Substitutions in a minibinder designed against D-ribose pyranase

The target, D-ribose pyranase from Oscillospiraceae, has the sequence: MLETGLINRPMSDLLVSLGHTDCIAIADAGLPLPVGVPVVDVSLKVNMPTMTDVLEEVLQYFLCERYLLAAELERANPSIYRQTTDLLQKSLGAPEREIINHEDLKRKLSSCKGIIRTGDFHAYSNVLLYAGSSSRFTRECT

The starting design, a 64-residue minibinder, has the sequence: SPDEERFRKLIAENFDLLQAVRKEEGKAPLSKEEVFQWMLSVSHLVAKGSSEEQLDALIFLMKQ

Computed backbone of the complex, before any changes:
């Protein structure tokens, strides 16, 4: 076991490949996935990992400037909605939240550079994450 | 396979419920074969579950 860092190699490879404004998704177990977009399947069993489990890890290594959630998530799973927004609001990028309907979210998946598939079986537990500017990150680190 | 036969039976026995859930969510109806193929995409997660757990997974899929 590594003492630090993200140990899932396919997920790490995806994250390091991202440039400014590139998009990834963290998807529930059943989300219809578009042809031609790389999928990192981390599902182990029903509800393990959840979308928020994976999101918490990804945000340790990913500067997010904007994210998308389905409007249906808050209605169907308000505690998951709050967990998700809390994680993102506390993240380094303090990203802008955008709410769209689930059908529109599904249409945006084809533009993602990769999709991380989870074992989450809670309806609408999907988030799209847009990578922040590397120049902003460089300024903050120096 | 025995898992596939169980999924088909479960879908057939509950098809009116599954379609009602899908209609309530404003989604286009699916055939039994389409529902079965979608269930196969998650079968590695649910094949060892009870019939109740498998039905819950089907209901989850109908909302997508």
């Amino acid at each position: 076991m590594l003492e630090t860092g993200l140990i899932n190699r396919p997920m790490s490879d995806l994250l390091v490949s991202l440039g400014h404004t590139d998009c990834i998704a963290i998807a529930d177990a059943g989300l219809p996935l578009p042809v031609g977009v790389p999928v990192v399947d981390v599902s182990l069993k029903v509800n393990m990992p959840t979308m928020t489990d994976v999101l918490e890890e990804v945000l340790q290594y990913f500067l997010c400037e904007r994210y998308l959630l389905a409007a249906e998530l808050e209605r169907a799973n308000p505690s998951i909605y709050r967990q998700t927004t809390d994680l993102l609001q506390k993240s380094l990028g303090a990203p802008e939240r955008e709410i769209i309907n689930h059908e529109d979210l599904k249409r945006k998946l084809s533009s993602c550079k990769g999709i991380i598939r989870t074992g989450d079986f809670h309806a609408y537990s999907n988030v799209l994450l847009y990578a922040g500017s590397s120049s902003r990150f460089t300024r903050e680190c120096t | 396979s025995p898992d596939e036969e169980r999924f088909r039976k479960l879908i057939a026995e509950n098809f009116d419920l599954l379609q009602a859930v899908r209609k309530e969510e404003g989604k286009a109806p699916l055939s039994k074969e389409e529902v079965f193929q979608w269930m196969l995409s998650v079968s590695h997660l649910v094949a060892k579950g009870s019939s109740e757990e498998q039905l819950d997974a089907l209901i989850f899929l109908m909302k997508q």

The site consists mostly of target loops, spanning Asp28 to Pro32, Ser43 to Val46 and Gly119 to Tyr124, bordered by polar residues including Asp41, Arg75, His102, Glu103, Lys106 and Arg117. The binder meets it mainly with its second and third helices and its C-terminus. All structures and outcomes here are computed, and none has experimental confirmation. Each mutant is made from, and compared with, the best design so far.

The mutant with glycine in place of Val42 and lysine in place of Leu61 probably binds far less strongly. Originally Val42, in helix 2, rests on target Phe121, and Leu61, in helix 3, on target Gly30. The mutant has no reliable pose. Lost nonpolar surface, a loosened helix or a buried charge could each contribute, and neither substitution is kept.

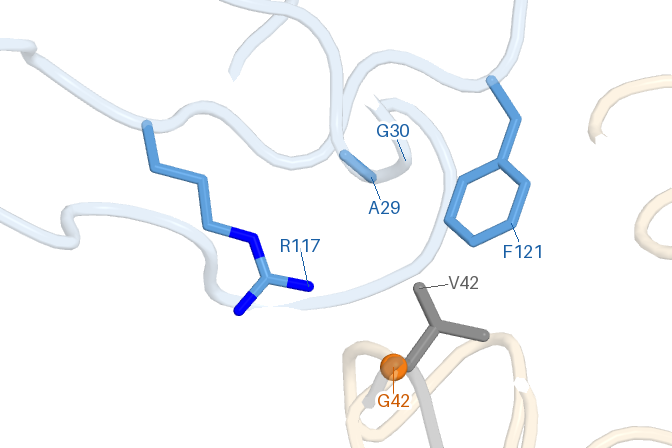
Glycine (orange) in place of Val42 (gray), overlaid on the earlier pose, with target Ala29, Gly30, Arg117 and Phe121 (blue). Only one of the repeated predictions is pictured each time, with dashes for its possible hydrogen bonds; the description keeps to bonds found in a majority of the models.

With glutamine in place of Glu25 and phenylalanine in place of Leu61, the model leaves the interface about as strong. Glu25, in helix 1, forms a salt bridge with target Arg75 and a hydrogen bond to target Tyr124, whereas neutral glutamine only grazes Tyr124. Phe61 still covers target Gly30, while binder Trp38 shifts off target Pro32 and Val42 leaves Phe121. Either the salt bridge is dispensable or other changes offset its loss. The starting design is retained.

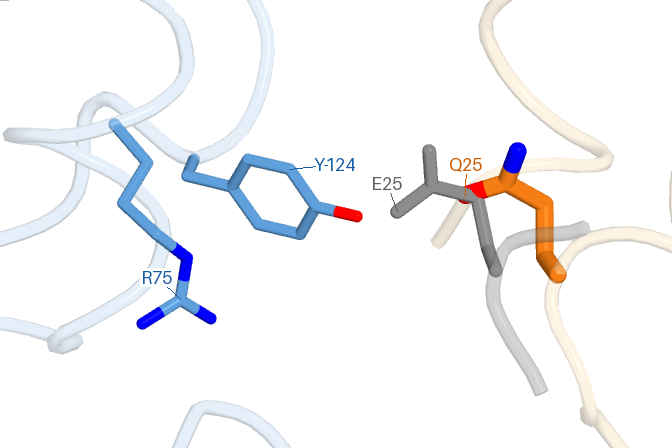
Glutamine in place of Glu25, with target Arg75 and Tyr124.

Lysine in place of Glu25, with phenylalanine in place of His44, reduces predicted engagement of the target. Lys25 loses the salt bridge, hardly reaches target Tyr124 and may be repelled by target Arg75. In helix 2, His44 hydrogen-bonds to target Ser43, but phenylalanine lacks a polar group and finds no lasting partner. The two effects cannot be separated, and the pair is dropped.

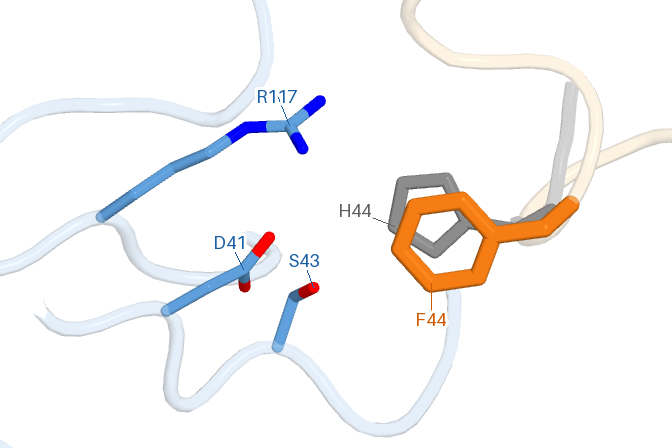
Phenylalanine in place of His44, with target Asp41, Ser43 and Arg117.

The mutant with arginine in place of His44 outperforms the best design so far in predicted binding. Arginine keeps the hydrogen bond to target Ser43, adds one to its backbone and forms a salt bridge with target Asp41. Its reach and charge apparently outweigh the proximity of the target's positive Arg117. Arg44 is carried forward.

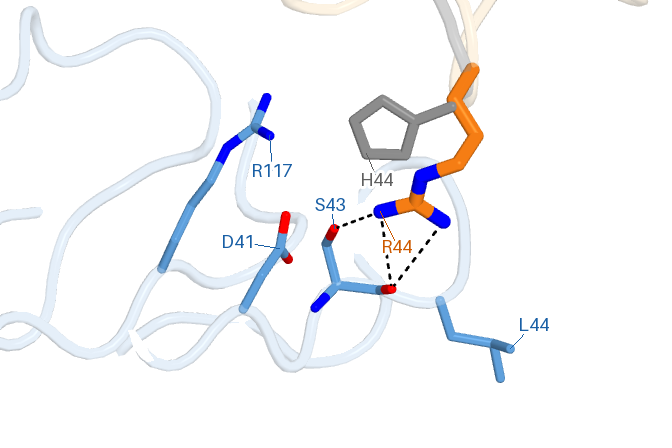
Arginine in place of His44, with target Asp41, Ser43 and Arg117.

Given tryptophan in place of Phe60, the binder is expected to bind far less tightly. Phe60 projects from helix 3 between two target loops, against Asp28, Gly30, Phe121, His122 and Ala123. With tryptophan the model cannot place the binder confidently, perhaps because the larger ring does not fit this enclosed space. Phe60 stays.

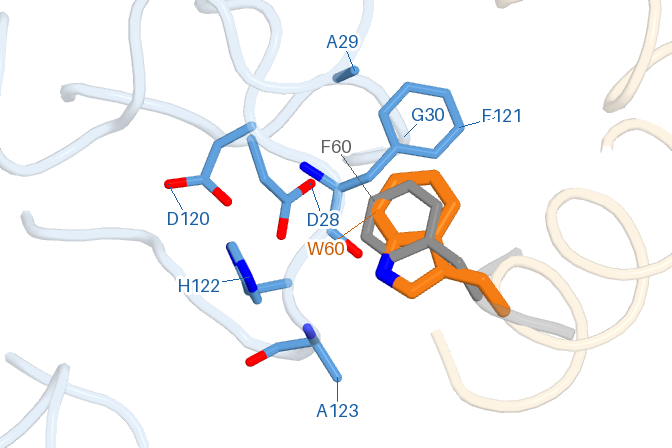
Tryptophan in place of Phe60, with target Asp28, Gly30, Phe121, His122 and Ala123.

The mutant with alanine in place of Val42 probably binds much less strongly. Valine's contact with target Phe121 gives way to an uncertain pose. Alanine suits a helix well, so the likelier cause is the missing nonpolar bulk. Val42 is retained.

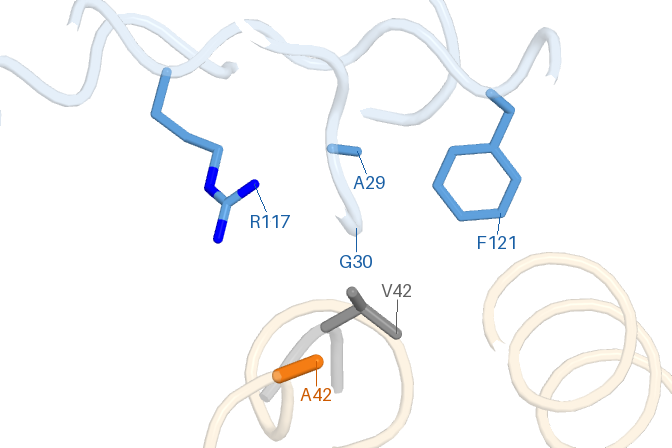
Alanine in place of Val42, with target Ala29, Gly30, Arg117 and Phe121.

In the model, alanine in place of Leu45 together with glutamate in place of Ala57 greatly weakens the interface. Leu45, in helix 2, lies against target Ser43, Lys45 and Phe121, and Ala57 meets the same ring from helix 3. No dependable pose remains. One substitution may leave a cavity and the other may crowd the ring with a charge, but their shares are unknown. Both are discarded.

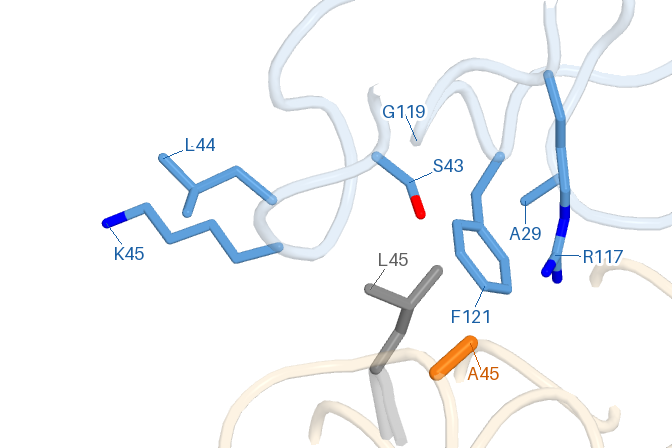
Alanine in place of Leu45, overlaid on the earlier pose, with target Ser43, Lys45 and Phe121.

Leucine in place of Phe60 sharply reduces computed engagement. The fit between the target loops is replaced by a pose the model cannot settle. Leucine is also hydrophobic, so the size and flat shape of phenylalanine seem to matter, and it is kept.

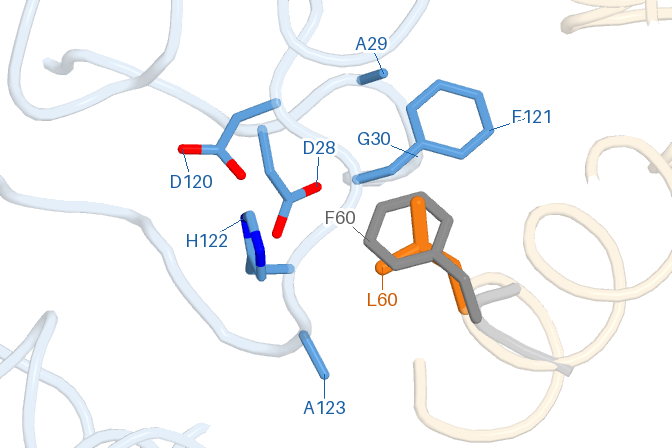
Leucine in place of Phe60, with target Asp28, Gly30, Phe121, His122 and Ala123.

The mutant with tyrosine in place of Leu45 underperforms the best design so far in modelled binding. Tyrosine keeps leucine's partners, reaches target Ala29 and hydrogen-bonds to target Ser43. However, binder Ser41 loses its backbone hydrogen bond to target Arg117, Arg44 loses its bond to the Ser43 backbone, and binder Val46 leaves target Phe121. The ring may push helix 2 out of position, and it is not adopted.

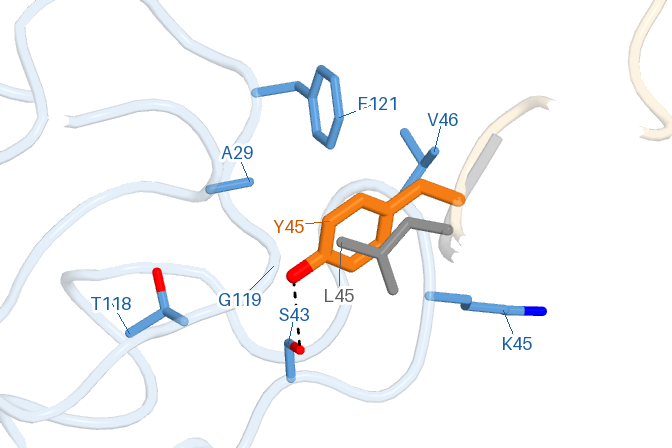
Tyrosine in place of Leu45, with target Ala29, Ser43, Lys45 and Phe121.

With asparagine in place of Gln64, the binder is predicted to bind more tightly. The C-terminal glutamine hydrogen-bonds to target Asp28 and His102, touches Gly30 and makes a backbone hydrogen bond to Lys106. Asparagine keeps the His102 and Lys106 bonds but trades Asp28 and Gly30 for packing against target Pro32. The shorter amide may fit more easily, although the contacts alone do not explain the gain. Asn64 is carried forward.

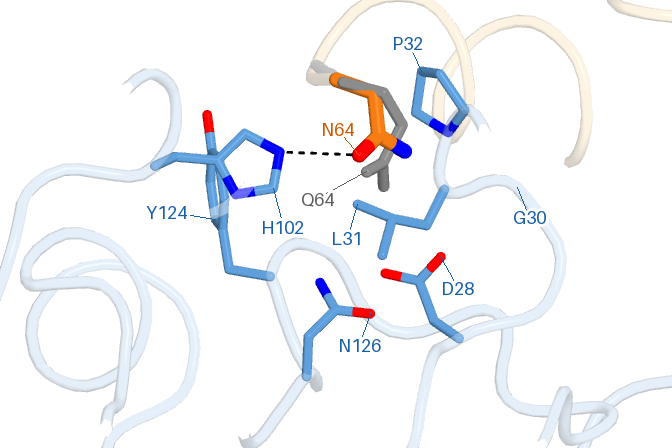
Asparagine in place of Gln64, with target Asp28, Gly30, Pro32 and His102.

The mutant with proline in place of both Glu25 and Val42 probably binds far more weakly. Glu25 had engaged target Arg75 and Tyr124, and Val42 by this stage touched both Ala29 and Phe121, but the mutant's placement is unresolved. Proline lacks a backbone amide hydrogen and could distort either helix. Neither substitution is kept.

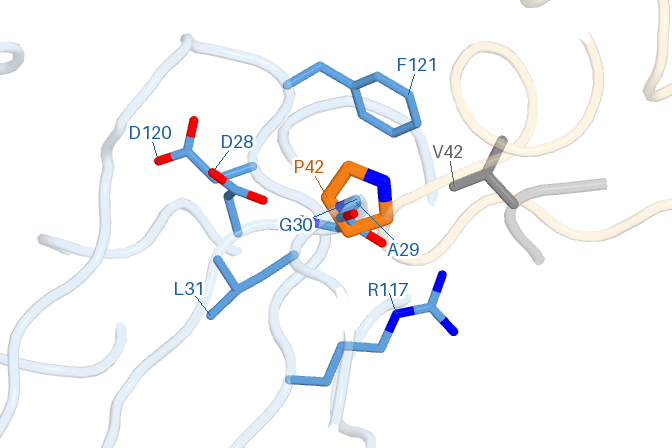
Proline in place of Val42, overlaid on the earlier pose, with target Ala29, Gly30 and Phe121.

The model indicates that isoleucine in place of Leu45 weakens the interface. Isoleucine retains target Ser43, Lys45 and Phe121 and adds target Val46, while binder Phe60 gains target Ala29. These contacts do not account for the decline, though branching next to the backbone may suit the helix less well. Leu45 remains.

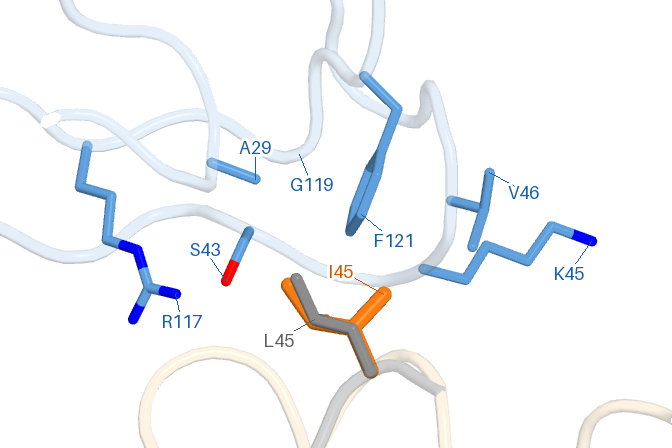
Isoleucine in place of Leu45, with target Ser43, Lys45, Val46 and Phe121.

Glycine in place of Phe60 lowers predicted engagement severely. The ring that bridged the target's Gly30 and Phe121 loops is gone, and no trustworthy pose emerges. An empty pocket and a more flexible helix are plausible causes, and the mutant is set aside.

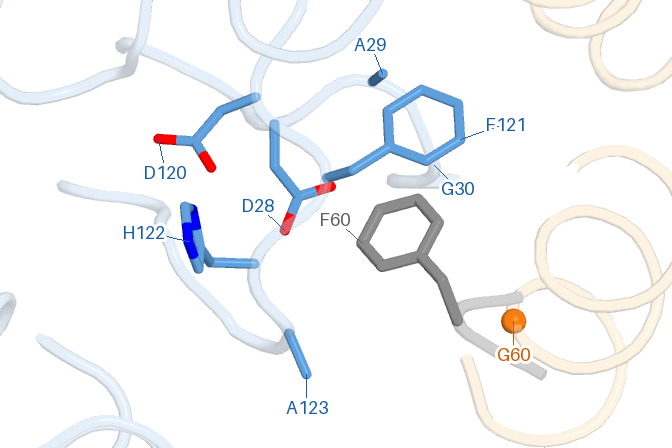
Glycine in place of Phe60, with target Asp28, Gly30, Phe121, His122 and Ala123.

The mutant with tyrosine in place of Asn64 falls far short of the best design so far in computed binding. Asparagine fits against target Pro32 and bonds to His102 and Lys106, whereas tyrosine yields no convincing complex. The space probably suits a compact amide better than a bulky ring. Asn64 stays.

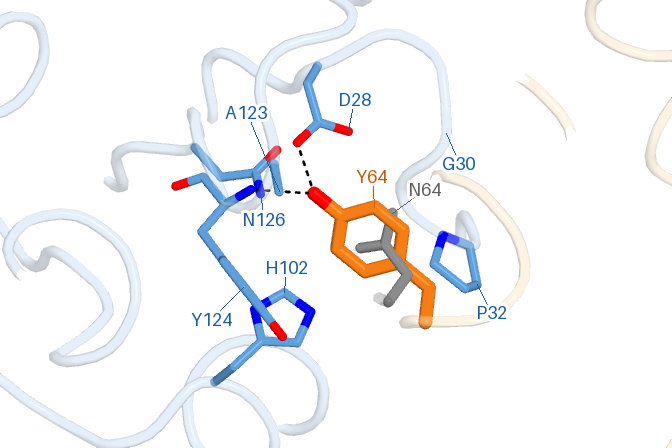
Tyrosine in place of Asn64, with target Gly30, Pro32 and His102.

With serine in place of Arg6 and threonine in place of Ser41, the binder is expected to bind more tightly. Position 6, in helix 1, has no persistent target contact before or after. Thr41, in helix 2, gives up serine's backbone hydrogen bond to target Arg117 and only brushes Ala29, Gly30 and Arg117. Elsewhere, binder Phe60 gains packing against target Ala29, Lys63 against target Tyr124, and Asn64 bonds to the target's Gly30 backbone. This suggests the binder seats more closely, though neither substitution can be credited alone. Both are carried forward.

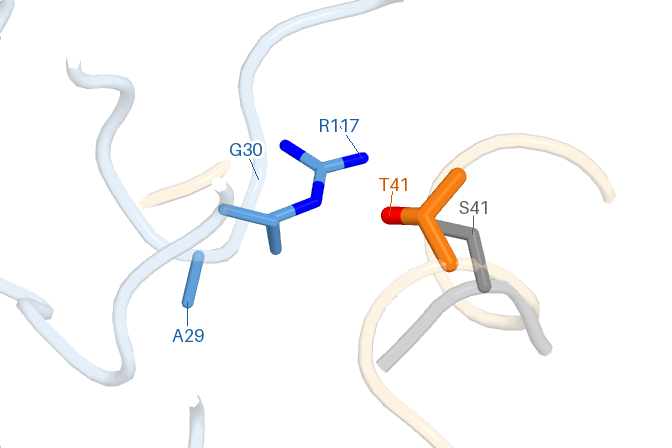
Threonine in place of Ser41, with target Ala29, Gly30 and Arg117.

The mutant with tyrosine in place of Lys63 probably binds much less strongly. At the end of helix 3, lysine lies along target Ala123 and Tyr124 and forms a backbone hydrogen bond with the latter. Tyrosine leaves the pose in doubt, possibly because a rigid ring cannot follow this surface as a flexible chain does. Lys63 is retained.

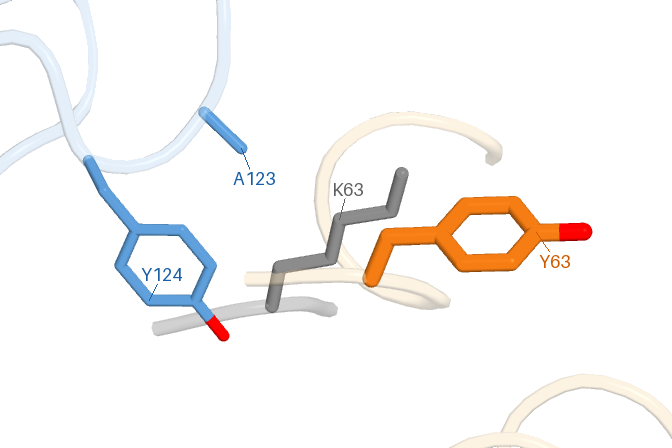
Tyrosine in place of Lys63, overlaid on the earlier pose, with target Ala123 and Tyr124.

The best design overall carries Ser6, Thr41, Arg44 and Asn64. It is predicted to bind far better than the starting design, and its interface is modelled with confidence. Its sequence is: SPDEESFRKLIAENFDLLQAVRKEEGKAPLSKEEVFQWMLTVSRLVAKGSSEEQLDALIFLMKN

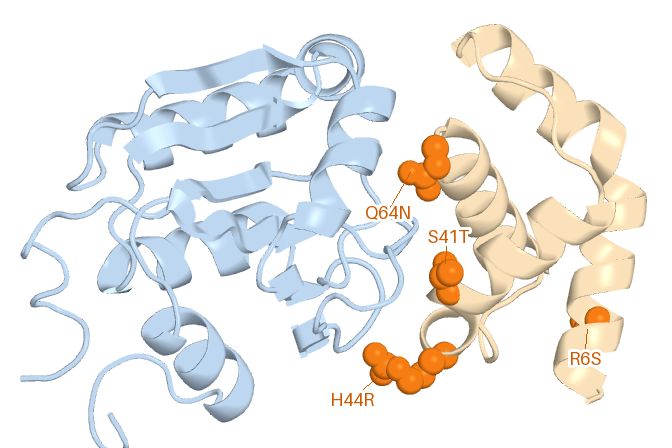
The final complex, with the target pale blue, the binder pale orange and the side chains that differ from the start as orange spheres.

The predictions favor a closely fitted nonpolar core around target Phe121 and Gly30. Binder position 60 wants phenylalanine over larger or smaller residues, position 42 wants valine's bulk, and position 45 prefers leucine to tyrosine or isoleucine. Binder Val46, Ala57 and Leu61 complete this core, although none was changed alone.

At the rim, the predictions favor arginine at binder position 44 facing target Asp41 and Ser43, a short amide at 64 beside Pro32 and His102, and lysine at 63 along Tyr124. Glu25 pairs with target Arg75 but may be replaceable, and Ser6 and Thr41 are supported only together. They disfavor tyrosine at 63 or 64 and glycine at 60 and, on evidence from paired substitutions only, prolines in the helices and new charges in the core.